User: The target is the bacterial vacuolar H+-transporting two-sector ATPase F subunit: MKFILIGDEHTVLGYSLIGIQGVVVKTAQEALDALSSASKDPEIGVILITQRIASLIQYEVNNARLAMSIPVVLEIPDRQGPLEGRESAMNIIQRLIGIKV

The starting nanobody, numbered sequentially along its chain, is: QVQLVESGGGLVQAGGSLRLSCAASESLSSLLVVGWFRQAPGPEREFVATIDIRDGVTYYRNSVKGRFTISRDNAKNTVYLQMNNMKPEDTAVYYCAALKRLSPNSRTVITYWGQGTQVTVSS

Predicted structure:
Amino acid sequence: MKFILIGDEHTVLGYSLIGIQGVVVKTAQEALDALSSASKDPEIGVILITQRIASLIQYEVNNARLAMSIPVVLEIPDRQGPLEGRESAMNIIQRLIGIKV
Amino acid sequence: QVQLVESGGGLVQAGGSLRLSCAASESLSSLLVVGWFRQAPGPEREFVATIDIRDGVTYYRNSVKGRFTISRDNAKNTVYLQMNNMKPEDTAVYYCAALKRLSPNSRTVITYWGQGTQVTVSS
């Protein structure tokens, strides 16, 4: 099971520290394309999307979350979250998906 | 392939200052964001600071805000970390990292890491 992060360059750089691959998007269309591509990838089980980027495509994000299927789509804060520390970021992810590591 | 070379590490007394440099093998304008990370004795590497190369927006780890400043010099293809009022807990190997797009309009990115420079703060 793989994670992918859809977000800004600062957040993507921060999450690369814990081995989470990312795509950098700026517009609603880029975010839609990234979400669609990641949703079709059978290796991706969790899609992380920053709240600011999610707000550009909130309807599609909400629909993906309501489906309650693989991949799981989770909104994360883009400010200071995983950039505050790797252990803190992992705790956030574990809490959001309910899996203890 | 981007090469990043850190320098400026060393031994400093608590309360002192150091400036780290991260020299890139190509123009900074080809990079999206450059950041500093550190590995203390312990389980993990942690974020310190990042700077967006195009617009200059910065982010800092809370524990270093007001003490550390990240900046860039485009003419020298170098990013700096000015570390003031240093504390023993700042002791770590400091790594420079950068994001670059795989190709000019790609949303896919590659992360490049430097080799690291040791910073030791004595009490």

All structures and binding outcomes here are computed predictions, not measurements.

How do the binder mutations V33F and V109G change affinity?

Reply: They are predicted to lower it sharply. Binder Val33 originally rests against target Glu9, His10 and Leu13, and binder Val109 against target Val24. The variant has no reliable pose, but phenylalanine may crowd the first patch while glycine strips packing from the second.

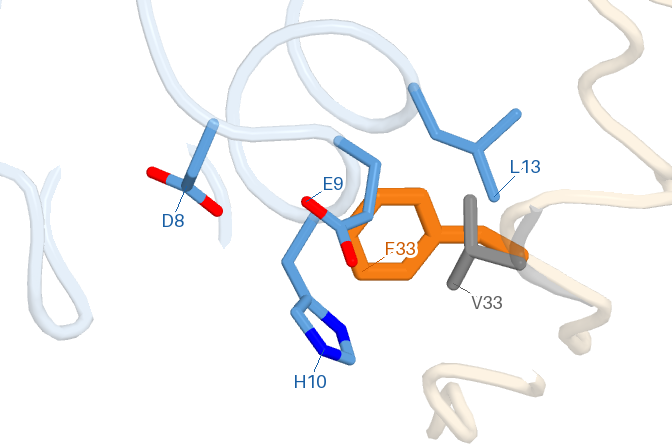
V33F overlaid on the earlier pose, with the old side chain gray, the new one orange, and target Glu9, His10 and Leu13 blue. Each close-up shows one of several predicted models, with close polar atoms joined by dashes; the text counts only contacts that most of the models share.

User: Is the V33Y, R107W variant a stronger or weaker binder than the start?

Reply: A much weaker one, by prediction. Binder Arg107 pairs backbones with target Val24 and lies against target Val23, Val25, Asp33 and Ala34. Either new aromatic ring might fit poorly, but no convincing complex emerges to show which.

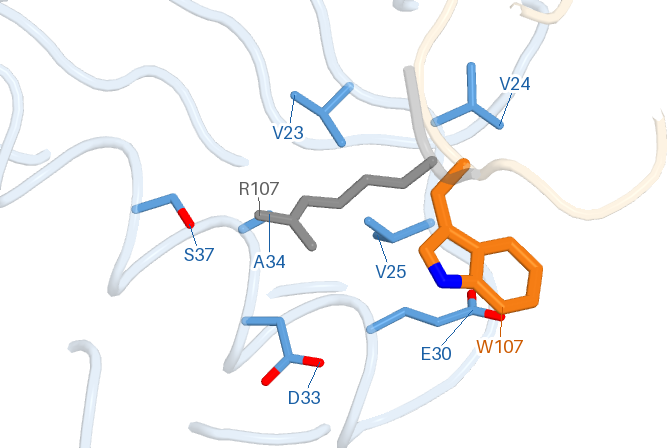
R107W beside target Val23, Val24, Val25 and Asp33.

User: Do V34L, R101Y and R107H do anything to binding?

Reply: Yes, they greatly weaken predicted binding, leaving the pose uncertain. Binder Val34 and Arg101 only graze target Leu13 and Val24, respectively. Binder Arg107 has more contacts to lose, but the three effects cannot be separated.

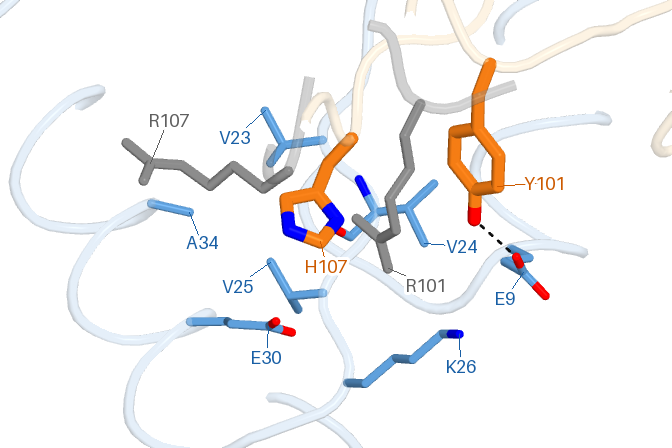
R107H and R101Y near target Val23, Val24 and Val25.

User: Do D52Q, L99S and R107K tend to improve or spoil binding?

Reply: They are expected to spoil it badly, and no dependable pose results. Removing binder Asp52's charge near target Glu9 looks helpful, but a small polar serine may forfeit binder Leu99's packing against target Glu9, Val12 and Leu13.

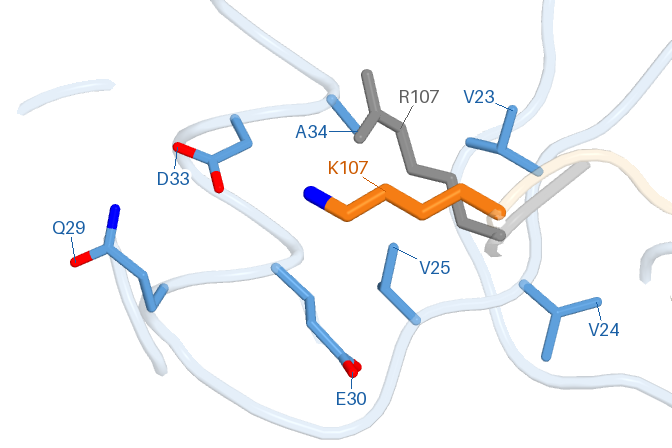
R107K overlaid on the earlier pose, near target Val24, Val25 and Glu30.

User: How do D52E and L99F change affinity?

Reply: Predicted affinity falls steeply, with no settled pose. Glutamate keeps a negative charge near target Glu9, and phenylalanine may be too bulky for binder Leu99's place on the target helix.

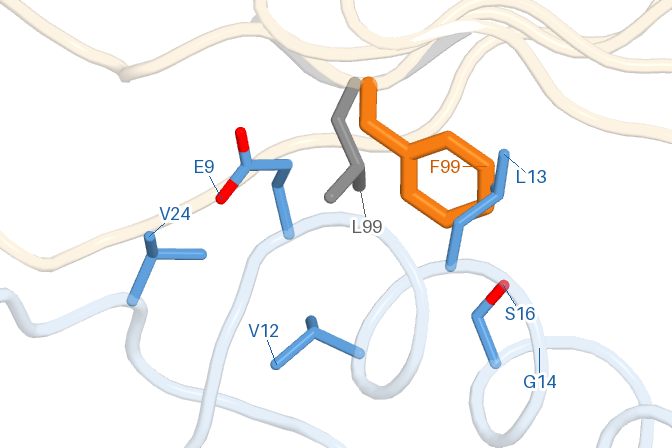
L99F overlaid on the earlier pose, against target Glu9, Val12 and Leu13.

User: Do R101Y, R107K and T108L make a stronger or weaker binder?

Reply: A stronger one in the model, and this becomes the best design so far. In the binder's CDR3 loop, Tyr101 lies against target Val24 and hydrogen-bonds to its backbone, where arginine hardly reaches. Binder Lys107 keeps the backbone pairing and adds a salt bridge to target Glu30. Binder Leu108 meets target Val23, whereas threonine has no lasting contact. Any of these could contribute.

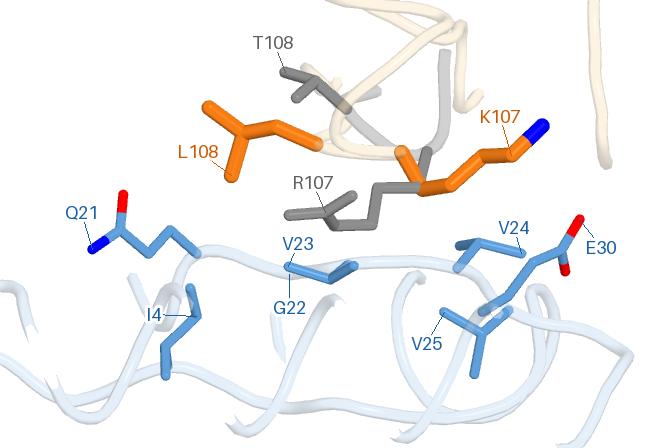
R107K and T108L beside target Val23, Val24 and Glu30.

User: Building on that design, do V57N, Y101I and K107N affect binding?

Reply: Yes, modelled binding is far weaker, and the binder cannot be placed reliably. Its Val57 only brushes target His10, so losing the tyrosine's hydrogen bond or the lysine's salt bridge seems a likelier cause.

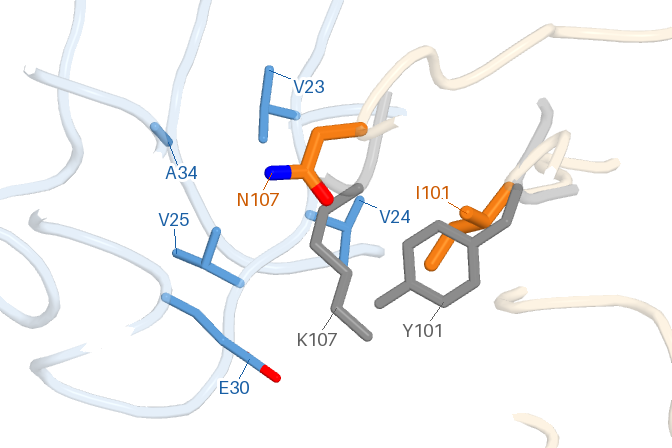
K107N and Y101I overlaid on the earlier pose, near target Val24 and Glu30.

User: Do D52L and V109W improve or spoil binding?

Reply: They are predicted to spoil it severely, with no trustworthy pose. Binder Val109 pairs backbones with target Gly22 and nestles against target Val24. Tryptophan may not fit so close to that strand, though D52L could also matter.

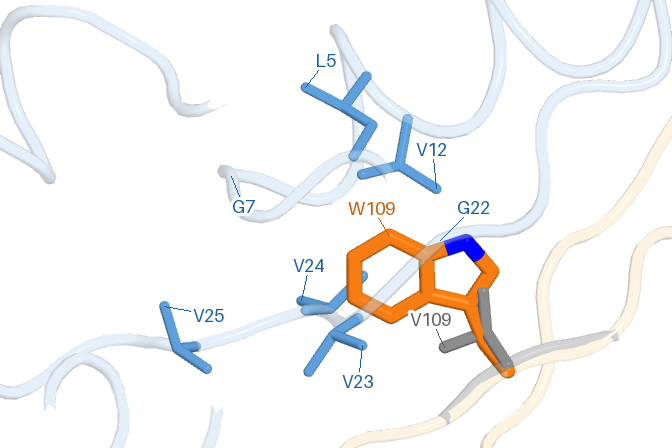
V109W overlaid on the earlier pose, near target Gly22 and Val24.

User: How does S103N change affinity?

Reply: It raises predicted affinity and joins the best design so far. Neither serine nor asparagine at this CDR3 position touches the target steadily, and binder Thr50 loses its packing against target His10. The contacts do not explain the gain.

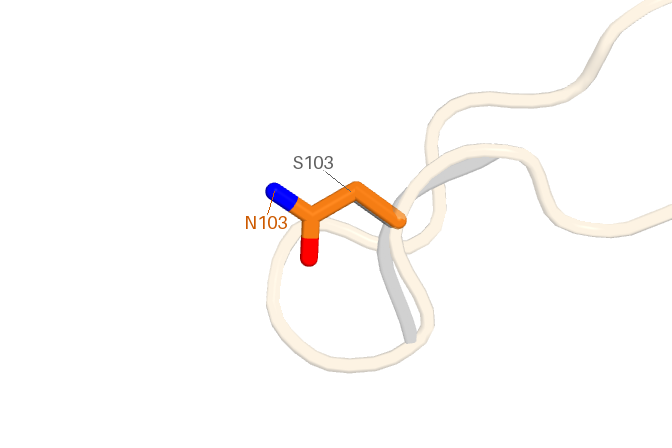
S103N, with no target residue close enough to draw.

User: Is the V33N, Y101Q variant stronger or weaker than that design?

Reply: Far weaker by prediction, without a credible pose. Polar amides replace binder Val33 beside target Leu13 and binder Tyr101 beside target Val24, plausibly sacrificing hydrophobic contact at both sites.

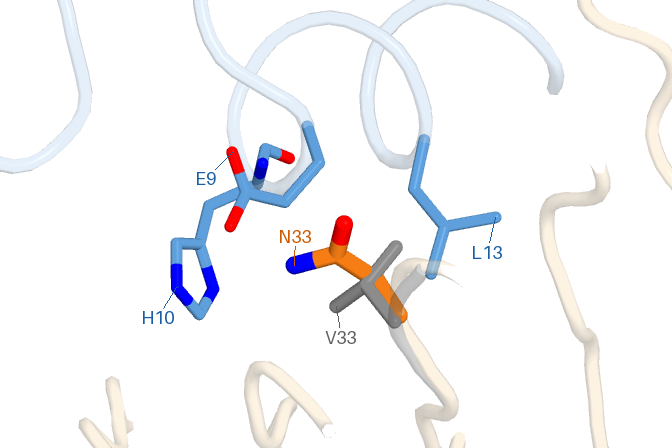
V33N overlaid on the earlier pose, against target Glu9, His10 and Leu13.

User: Does G35A do anything to binding?

Reply: Yes, it greatly weakens computed binding, and no clear pose remains. Binder Gly35 just skims target Leu13. There may be no room for even a methyl group, or the nanobody may need glycine's backbone flexibility.

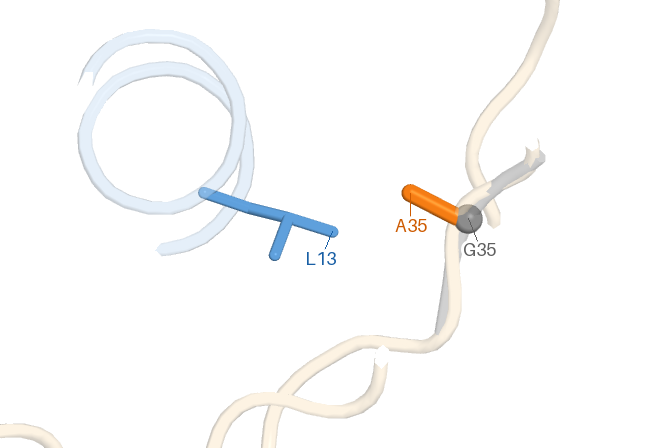
G35A overlaid on the earlier pose, beside target Leu13.

User: Do G35M and S106R tend to improve or spoil binding?

Reply: They are expected to spoil it badly, leaving the complex ill-defined. Binder Ser106 scarcely touches target Val23, and its mutation's effect is unknown. Given the alanine result, methionine near target Leu13 could suffice to explain the loss.

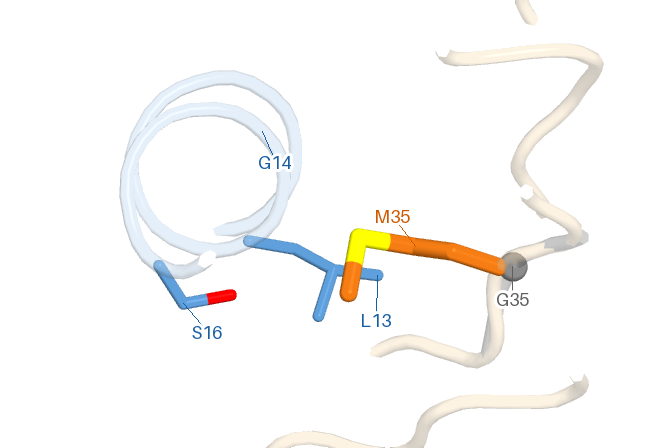
G35M overlaid on the earlier pose, near target Leu13, Gly14 and Ser16.

User: How do V57H and L99I change affinity?

Reply: They lower it in the model. Binder residue 57 still grazes target His10, and Ile99 meets the same target residues as leucine. Binder Arg54 now approaches target Lys26, so charge repulsion or isoleucine's different branching may be responsible.

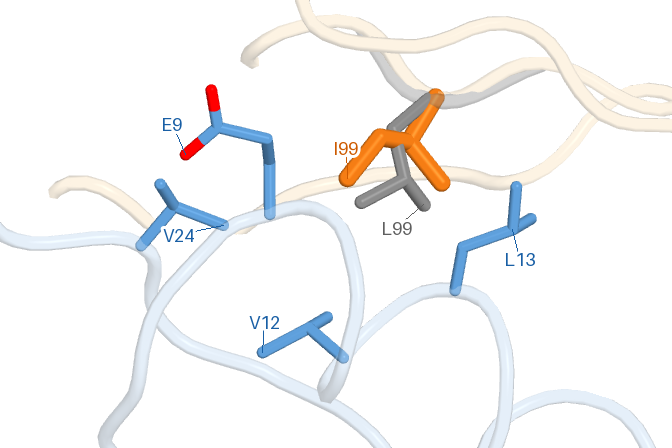
L99I against target Glu9, Val12 and Leu13.

User: Does Y59W make a stronger or weaker binder?

Reply: A much weaker one, as predicted. Both rings at this CDR2 position contact target His10, Arg79 and Gln80, while binder Tyr101 loses its packing against target Val24. The larger ring may shift the binder, but the contacts hardly explain so large a drop.

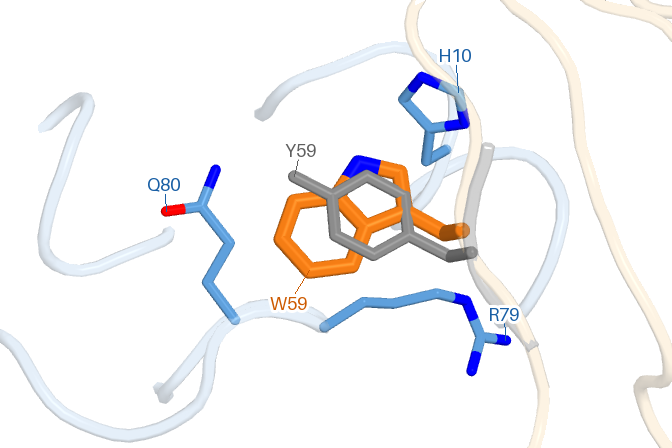
Y59W among target His10, Arg79 and Gln80.

User: Do D52G and L108W affect binding at all?

Reply: Yes, they strengthen predicted binding, and both enter the best design so far. Binder Leu108 by now only brushes target Gln21, Gly22 and Val23, whereas tryptophan's broad ring covers them and reaches target Ile4. Glycine removes binder Asp52's charge near target Glu9, although binder Asp55 now approaches that glutamate. Neither mutation can be credited alone.

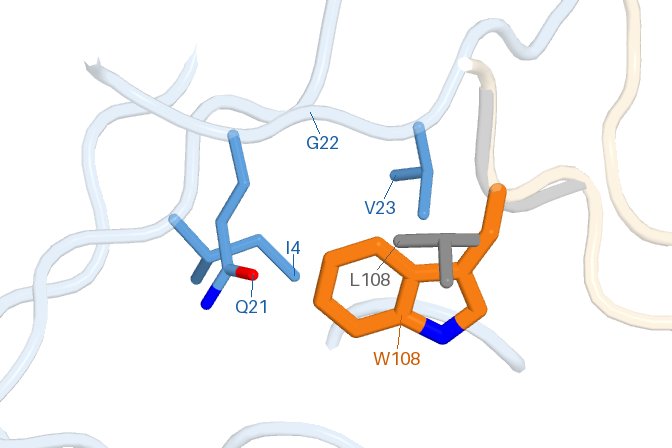
L108W against target Ile4, Gln21, Gly22 and Val23.

User: Does Y101R improve or spoil binding?

Reply: It is predicted to spoil it. Restoring arginine gives up the hydrogen bond and packing at target Val24. Binder Lys107 also loses its salt bridge, and binder Val109 its backbone bond to target Gly22, suggesting that tyrosine steadies the surrounding loop.

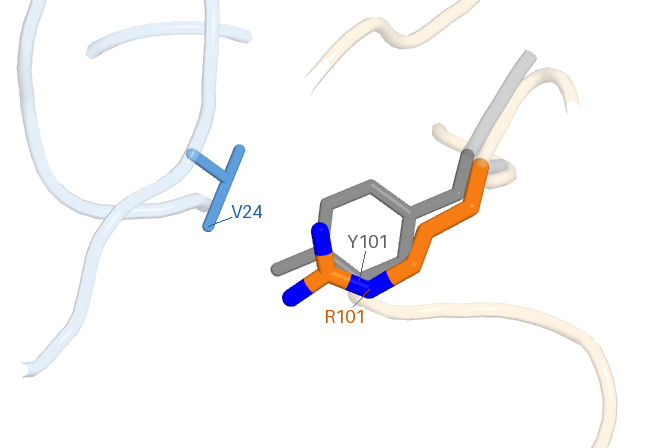
Y101R beside target Val24.

User: How does K107N change affinity?

Reply: It lowers computed affinity. Asparagine keeps the backbone pairing with target Val24 and adds a hydrogen bond there, but loses the salt bridge to target Glu30. Lysine's reach and charge appear to be worth more.

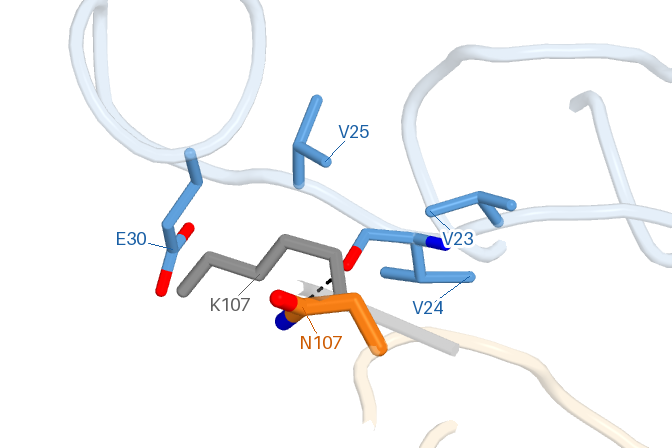
K107N near target Val24, Val25 and Glu30.

User: Which design is best overall?

Reply: The one carrying D52G, R101Y, S103N, R107K and T108W, which is predicted to bind far better than the start: QVQLVESGGGLVQAGGSLRLSCAASESLSSLLVVGWFRQAPGPEREFVATIGIRDGVTYYRNSVKGRFTISRDNAKNTVYLQMNNMKPEDTAVYYCAALKYLNPNSKWVITYWGQGTQVTVSS

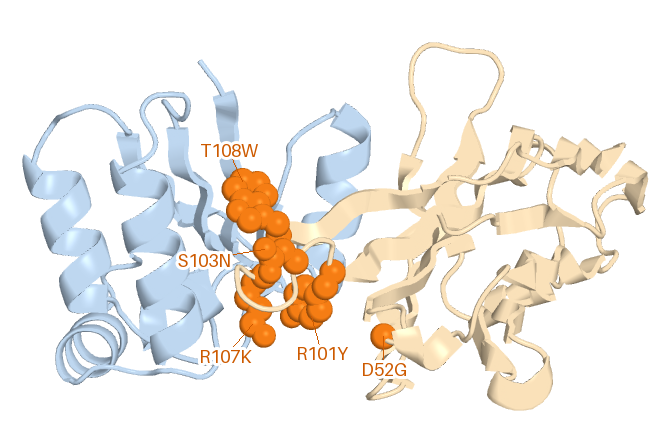
The final complex, with the target pale blue, the binder pale orange and the mutated side chains as orange spheres.

User: What does this target want from a binder?

Reply: The predictions favor a CDR3 that pairs backbones with the target strand at Gly22 and Val24, through binder positions 109 and 107. Single mutations support binder Tyr101, for ring packing and a hydrogen bond at target Val24, and binder Lys107, for a positive charge reaching target Glu30. A broad aromatic at binder position 108 is favored together with Gly52, and Asn103 helps for unclear reasons.

Against the target helix from Glu9 to Leu17, the favored binder keeps aliphatic Val33 and Leu99, aromatic Phe37, Tyr59 and Trp113, and tiny Gly35. The predictions argue directly against alanine at binder position 35 and tryptophan at 59. They also discourage changing the size or polarity of binder Val33, Leu99 and Val109, though that evidence comes only from combined mutations.